A minibinder against a methyltransferase from Amycolatopsis keratiniphila

One tyrosine stands out at this site on the Amycolatopsis keratiniphila methyltransferase. Set in a target strand, it pairs its backbone with the strand of the starting 69-residue minibinder and also lies against that binder's third helix. Nothing here rests on binding measurements, as structures and outcomes alike are computed.

Target sequence: MAASLVGVDNSAPMLQVFRRKGVPGNVTLVEADFRDPLPFRMSFDVAYSALGSFAYCATKEELVAALAGVADRVSPGSPLCFEYYSAETYRMLLRSGGFTISSSSGNPVSIELAQPSGGDVMTMRTTTSTEAGAVTLDENVLLLGPDELADGLRRAGWELSESHIQRGHPFDWFMARKKQ

Starting binder sequence: MSEKEKEFEKPLKNPKKLDDEEDLKKLLRFFENIIFFINLPDKTVKTLKDLRKKVLKIIRKTFINFKKQ

Structure prediction before any mutation:
């Protein structure tokens, strides 16, 4: 028996690109914001989030609410596996003000980092040089260390069962299990 | 089509220098803030490493033909 997947994403244009390529029969795509109540009631065996999506919550309270909403869609004891922005790595990079990388196309990508006083939110300004000129994207990333994440998970009905801290890497990995 | 969409549409090159996890991350960057909810054929999951490997295998198998279109 093959696995089945529901993918939740809030970008209608990106979902439309995916649909134009052909959605596999075992995949359902749902346009929704995970920070809001999810528009389905099925229970699943696993929830999975790569690339630090949960860090785009504006506050820890919004993160707790989002994690609780995810918990409502899995069976008790089932795992959530996710990446989260490494607070250790990004606090070090903040001291340098950012970094530069190359895109897969070879274009330079400048990443500027700042953290306004009094908050846990890091601003990330990504500038990519293209043929039409520079394109800049501003993002807000909620930086929480592993202890703060574990507390948020617990408040949302999860128990952190494993963490993989990757020194010098932009992301850490976590596994939590929905409380019984 | 955005620059993210253009990168996603390119066929993968030189797989010897990229592991499957990096190729999958390029696919996932295509979806902003995506979360997957998955029903597994085998529900046994003990460790984070095993879970990640299982999920990545499922996603790769599920979307294997996406790049050929």
């Amino acid at each position: 028996m093959a696995a089945s997947l529901v993918g939740v994403d809030n970008s209608a244009p990106m979902l439309q690109v995916f649909r134009r390529k052909g959605v596999p029969g075992n995949v359902t795509l749902v346009e929704a914001d995970f920070r809001d109540p999810l528009p389905f009631r099925m229970s699943f065996d696993v929830a999975y989030s790569a690339l630090g999506s949960f860090a785009y919550c504006a506050t820890k309270e919004e993160l707790v609410a989002a994690l609780a909403g995810v918990a409502d869609r899995v069976s008790p004891g089932s795992p959530l596996c996710f990446e989260y922005y490494s607070a250790e790595t990004y606090r070090m990079l903040l001291r340098s003000g950012g970094f530069t990388i190359s895109s897969s196309s070879g274009n330079p990508v400048s990443i500027e980092l700042a953290q306004p006083s009094g908050g846990d939110v890091m601003t990330m300004r990504t500038t990519t040089s293209t043929e039409a000129g520079a394109v800049t994207l501003d993002e807000n990333v909620l930086l929480l260390g592993p202890d703060e994440l574990a507390d948020g998970l617990r408040r949302a009905g999860w128990e952190l069962s494993e963490s993989h801290i990757q020194r010098g890497h932009p992301f850490d990995w976590f596994m939590a299990r929905k409380k019984q | 089509m955005s620059e993210k969409e253009k990168e996603f549409e390119k066929p993968l090159k030189n797989p010897k220098k990229l592991d499957d996890e990096e190729d999958l991350k390029k696919l996932l960057r295509f979806f902003e803030n995506i979360i997957f909810f998955i029903n597994l054929p085998d529900k046994t999951v003990k460790t984070l490493k095993d879970l990640r490997k299982k999920v990545l295998k499922i996603i790769r198998k599920t979307f294997i033909n996406f790049k050929k279109q």

That tyrosine is target Tyr48. Binder residues 35 to 39 form a strand between the target's Ser4 to Val8 and Asp45 to Tyr48 segments, while several binder phenylalanines gather around target Phe18. Each variant is made from, and compared with, the best design so far, called the parent.

Changing asparagine 33 to aspartate is predicted to be tolerated. This binder loop residue keeps its contact with target Phe34 and adds a backbone hydrogen bond to target Asp9 and a salt bridge with target Arg35. The cost of desolvating the charge may cancel those gains, and the parent stays.

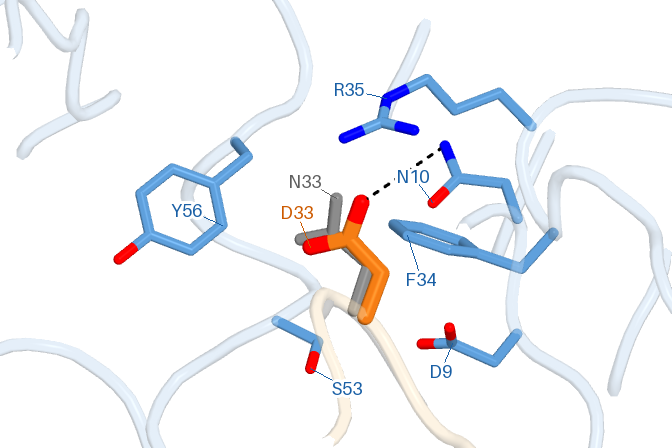
Asparagine 33 to aspartate, with the old side chain gray, the new one orange, and target residues including Asp9, Phe34 and Arg35 blue. Only one of the repeated predictions is pictured each time, with dashes for its possible hydrogen bonds; the text counts only contacts that most of the models share.

With lysine 10 to valine, in the binder's first helix, predicted binding is essentially unchanged. The lysine has no lasting partner, whereas valine reaches target Phe99. Elsewhere, binder Asn33 leaves target Phe34. The edit is not kept.

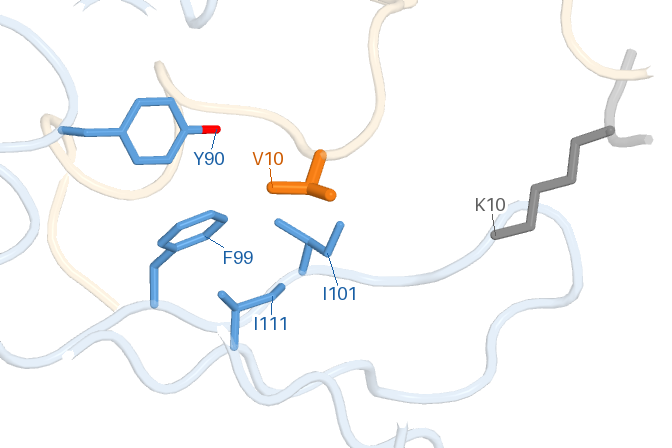
Lysine 10 to valine near target Tyr90 and Phe99, with the old binder overlaid on the new pose.

Isoleucine 38 to valine, in the binder strand, is predicted to be tolerated. The shorter side chain loses target Leu5, but backbone pairing with target Asp45 and Val46 survives, which may be what matters most here. The parent stands.

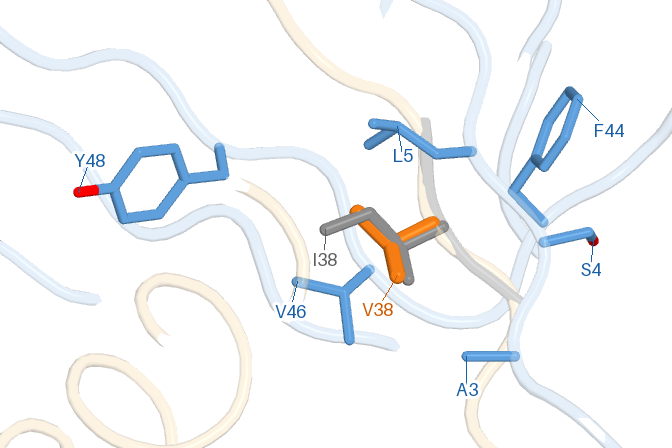
Isoleucine 38 to valine beside target Leu5, Val46 and Tyr48.

Phenylalanine 63 to valine, in the third helix, makes the design less likely to bind, by the model. The ring rests on target Phe18, Pro24 and Val27, while valine holds none of them and the binder shifts position. Valine is probably too small for this nonpolar patch, and phenylalanine stays.

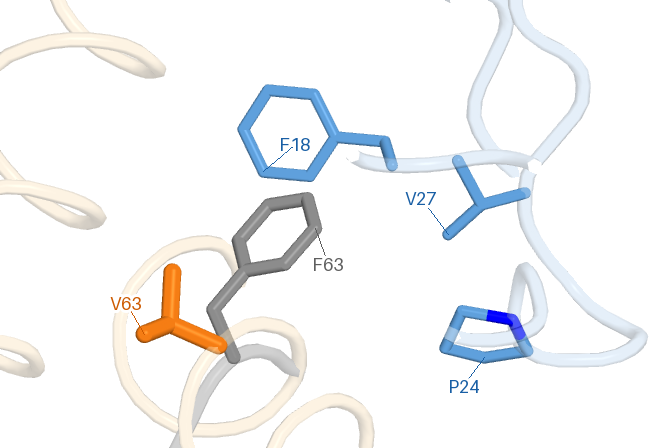
Phenylalanine 63 to valine with target Phe18, Pro24 and Val27.

Glutamate 32 to aspartate together with asparagine 65 to tyrosine greatly improves predicted binding. Both sit in binder loops. Asp32 retains the backbone hydrogen bond to target Asp9, adds a hydrogen bond to target Asn10 and fits against target Asn10 and Ser11. Tyr65 lies on target Val23 and Pro24, where asparagine had no stable contact. A shorter acid plausibly suits the polar loop and a ring the nonpolar one, but neither edit can be credited alone. This variant becomes the parent.

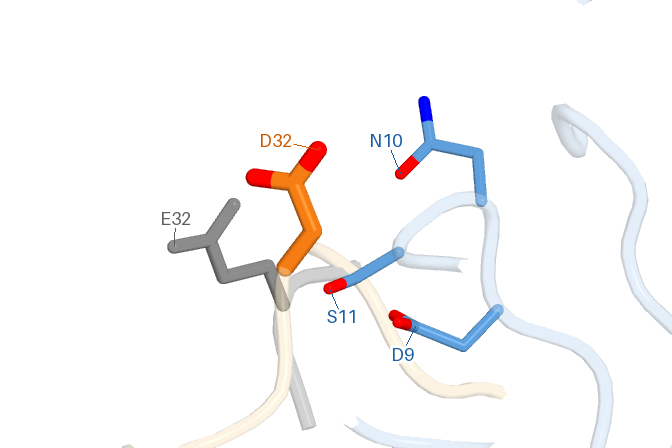
Glutamate 32 to aspartate beside target Asp9, Asn10 and Ser11.

Serine 2 to threonine with phenylalanine 66 to isoleucine is predicted to be severely damaging. Binder residue 2 has no regular target partner in either form. Binder loop residue 66 leaves target Val17, Phe18 and Lys21 for target Leu5, Asp45 and Val46 as the binder repositions. That move suggests a disrupted binding mode, and both edits are dropped.

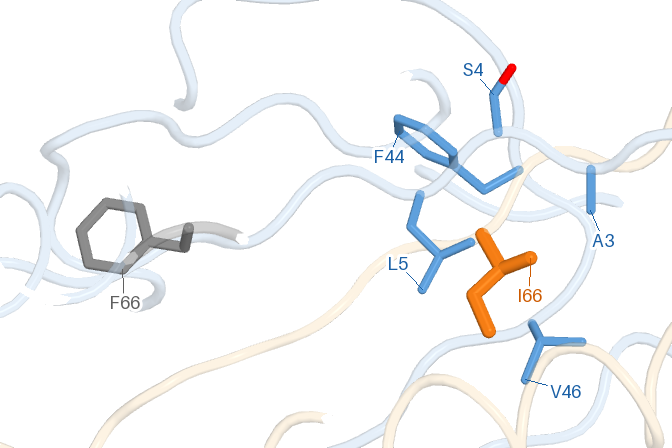
Phenylalanine 66 to isoleucine with target Leu5 and Val46, the old binder overlaid on the new pose.

Glutamate 7 to leucine in the first helix, paired with threonine 44 to isoleucine in a loop, reduces predicted binding. Neither position holds the target before or after, so direct contacts do not explain the result, although binder Glu9 loses target Val17 and Lys21. The parent is retained.

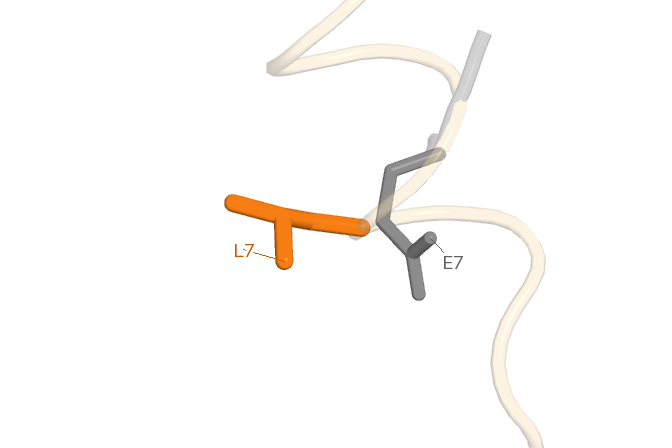
Glutamate 7 to leucine, with no target residue near enough to draw.

Proline 41 to lysine, in the loop after the binder strand, is predicted to be damaging. Lysine keeps proline's contact with target Ala3 and adds target Met1, but binder Phe8 comes off target Met14 and Val17. New salt bridges also form elsewhere, leaving the cause unclear. Proline stays.

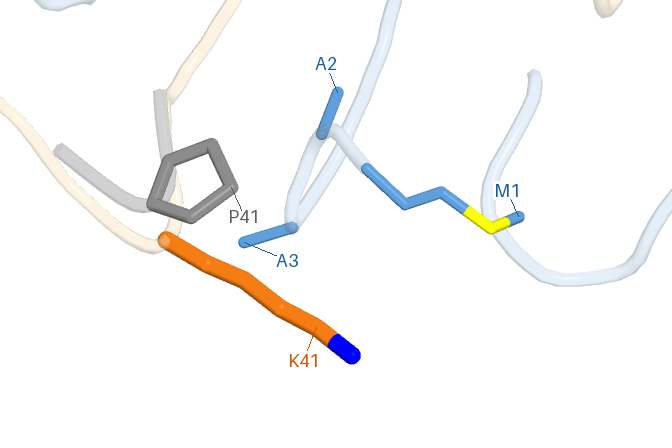
Proline 41 to lysine beside target Met1, Ala2 and Ala3.

A variant carrying leucine 28 to isoleucine and phenylalanine 36 to leucine is less likely to bind, by the model. In the second helix, binder Ile28 sits more firmly on target Leu51. In the strand, binder Leu36 keeps target Leu5 and Tyr48 but loses target Gly7. A ring may cover the space over glycine better, though the edits are not separated. Neither is kept.

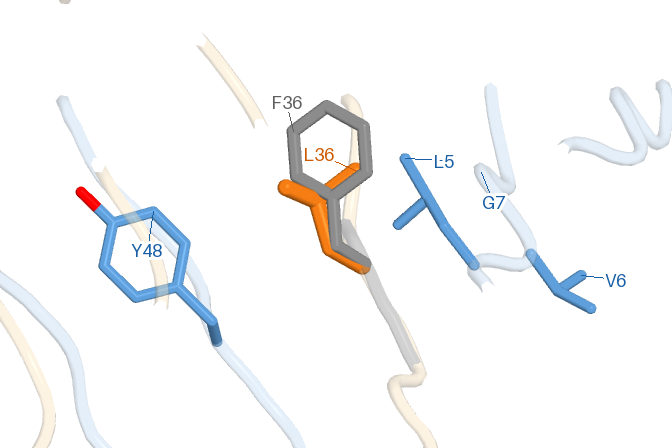
Phenylalanine 36 to leucine among target Leu5, Gly7 and Tyr48.

Phenylalanine 66 to isoleucine with glutamine 69 to asparagine lowers predicted binding. In the binder's tail, Ile66 keeps target Phe18 and Lys21 and trades target Val17 for Pro24, while the shorter Asn69 only grazes target Lys21. Either edit could be responsible, and the parent stands.

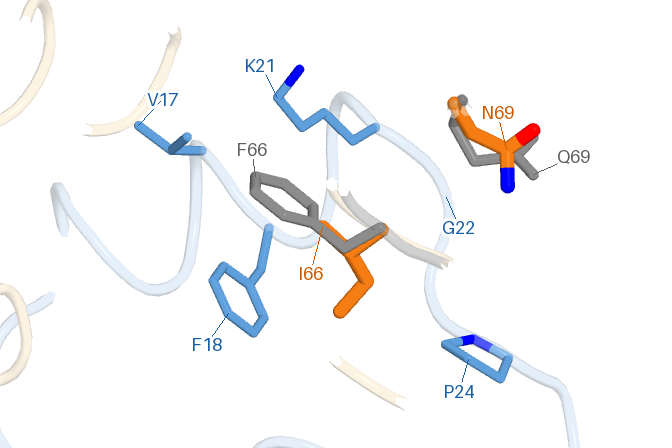
Phenylalanine 66 to isoleucine and glutamine 69 to asparagine near target Phe18, Lys21 and Pro24.

Threonine 47 to serine leaves predicted binding about the same. Either residue in this binder loop merely brushes target Glu162 and Met175, so the methyl group seems to contribute little. The edit is not carried forward.

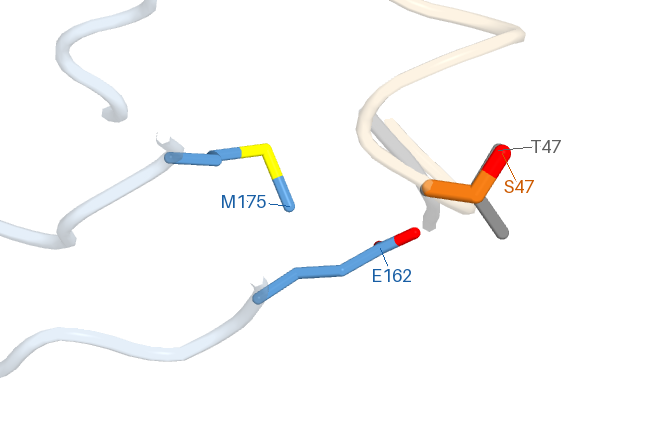
Threonine 47 to serine near target Glu162 and Met175.

Combining lysine 25 to leucine with phenylalanine 66 to isoleucine sharply reduces predicted binding. Binder Lys25, in the second helix, lies along target Ala50 and Leu51 and forms a salt bridge with target Glu83, whereas leucine scarcely reaches even Leu51. Binder Ile66 loses target Val17. The missing charge pair is a plausible cost, but its share is unknown. Both edits are discarded.

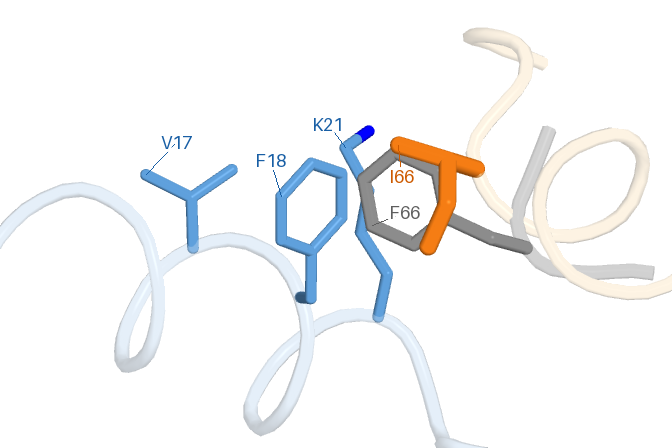
Phenylalanine 66 to isoleucine beside target Val17, Phe18 and Lys21.

Valine 45 to proline with phenylalanine 66 to leucine is predicted to be tolerated. Binder loop residue 45 gives up its backbone hydrogen bond to target Arg177. Binder Leu66 loses target Val17, stays on target Phe18 and makes a backbone hydrogen bond to target Lys21. Gains and losses may balance, and the parent remains.

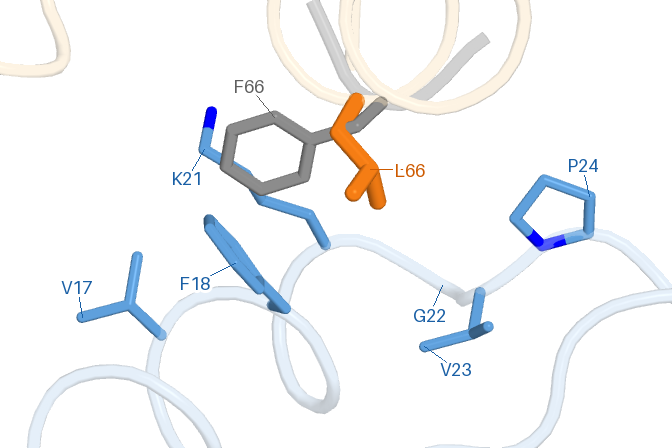
Phenylalanine 66 to leucine near target Val17, Phe18 and Lys21.

Proline 11 to glutamate with valine 45 to proline is predicted to be advantageous. Binder Pro45 again forfeits the bond to target Arg177, and binder residue 11 has no persistent contact in either form. Elsewhere, binder Glu9 exchanges its contacts with target Lys21 for a salt bridge, binder Leu12 meets that same lysine, and binder Glu21 hydrogen bonds to target Tyr48. Removing a proline from the first helix and placing one in a loop may steady the fold. Both edits pass into the new parent.

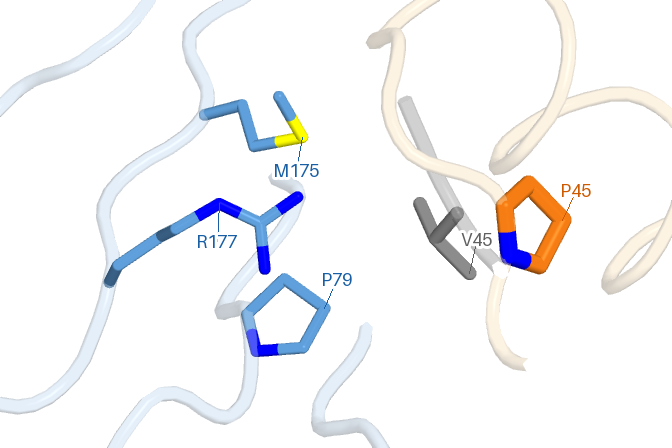
Valine 45 to proline near target Pro79, Met175 and Arg177.

Proline 41 to lysine with glutamine 69 to asparagine leaves predicted binding roughly unchanged. Binder residue 41 swaps target Ala2 and Ala3 for Met1, and binder Asn69 maintains contact with target Lys21. Each edit appeared earlier in a poorer variant, so their effects may depend on the surrounding sequence. Neither is adopted.

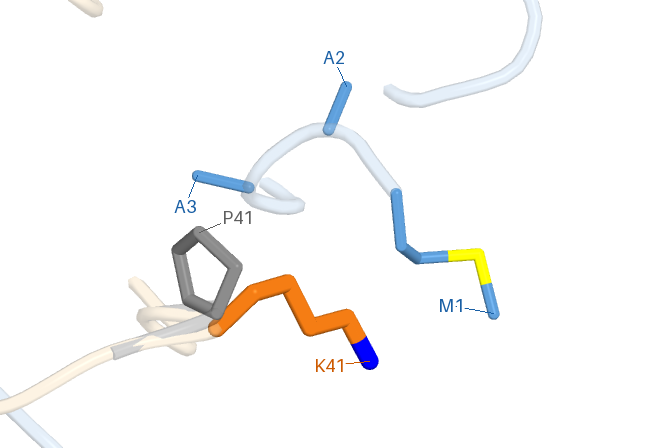
Proline 41 to lysine with target Met1, Ala2 and Ala3.

Threonine 62 to isoleucine, in the third helix, is predicted to be tolerated. Both side chains touch target Leu5 and Val27, so the added nonpolar bulk finds no new partner. The parent keeps threonine.

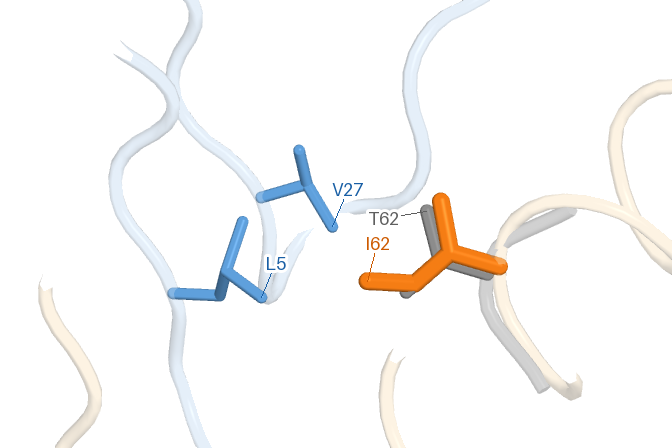
Threonine 62 to isoleucine against target Leu5 and Val27.

Phenylalanine 66 to lysine makes the design more likely to bind, by the model. The ring contacts target Phe18, Lys21, Val23 and Pro24, yet lysine only skims target Lys21, so its own contacts do not explain the gain. Removing the ring may let neighbours settle: binder Leu12 reaches target Phe18, binder Thr62 gains a backbone hydrogen bond to target Lys21, and binder Glu5 meets target Met14. The edit is kept.

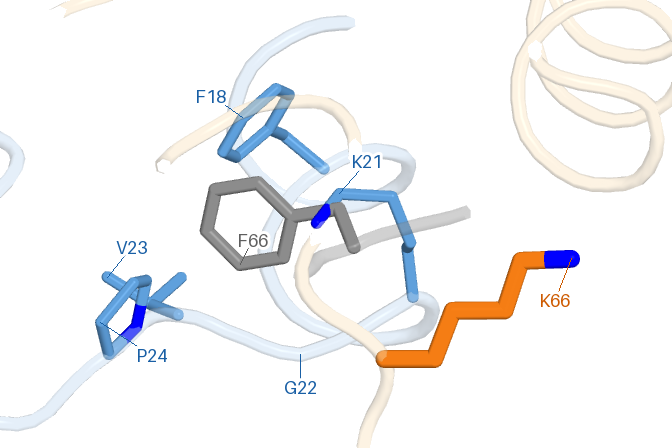
Phenylalanine 66 to lysine near target Phe18, Lys21, Val23 and Pro24.

That variant is the best overall, with a confidently modelled interface and predicted binding far above that of the start. It carries proline 11 to glutamate, glutamate 32 to aspartate, valine 45 to proline, asparagine 65 to tyrosine and phenylalanine 66 to lysine.

Final binder sequence: MSEKEKEFEKELKNPKKLDDEEDLKKLLRFFDNIIFFINLPDKTPKTLKDLRKKVLKIIRKTFIYKKKQ

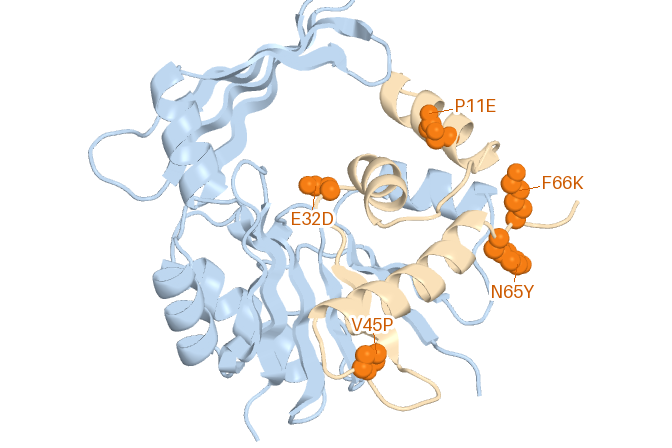
The final complex, with the target pale blue, the binder pale orange and side chains that differ from the start as orange spheres.

For this target, the predictions favor a largely hydrophobic binder strand at positions 35 to 39, paired through its backbone on both sides. Binder Phe36 covers target Gly7, and binder Phe37, never varied, sits among target Val8, Leu38, Phe40 and Phe44. Binder Leu48 and Leu51, also unvaried, add nonpolar contact around target Cys81. The favored design has a large nonpolar residue at 63 facing target Phe18 and, on the evidence of paired edits, lysine at 25 facing target Glu83, aspartate at 32 beside target Asn10, tyrosine at 65 over target Val23 and Pro24, and proline at 45 instead of 11.

Binder position 66 needs no ring in the final setting, where lysine is preferred. The predictions argue against valine at 63 and, less certainly because other edits accompanied them, against leucine at 25 or 36 and isoleucine at 66. They give no reward for simply adding contacts at binder positions 10, 33 or 41.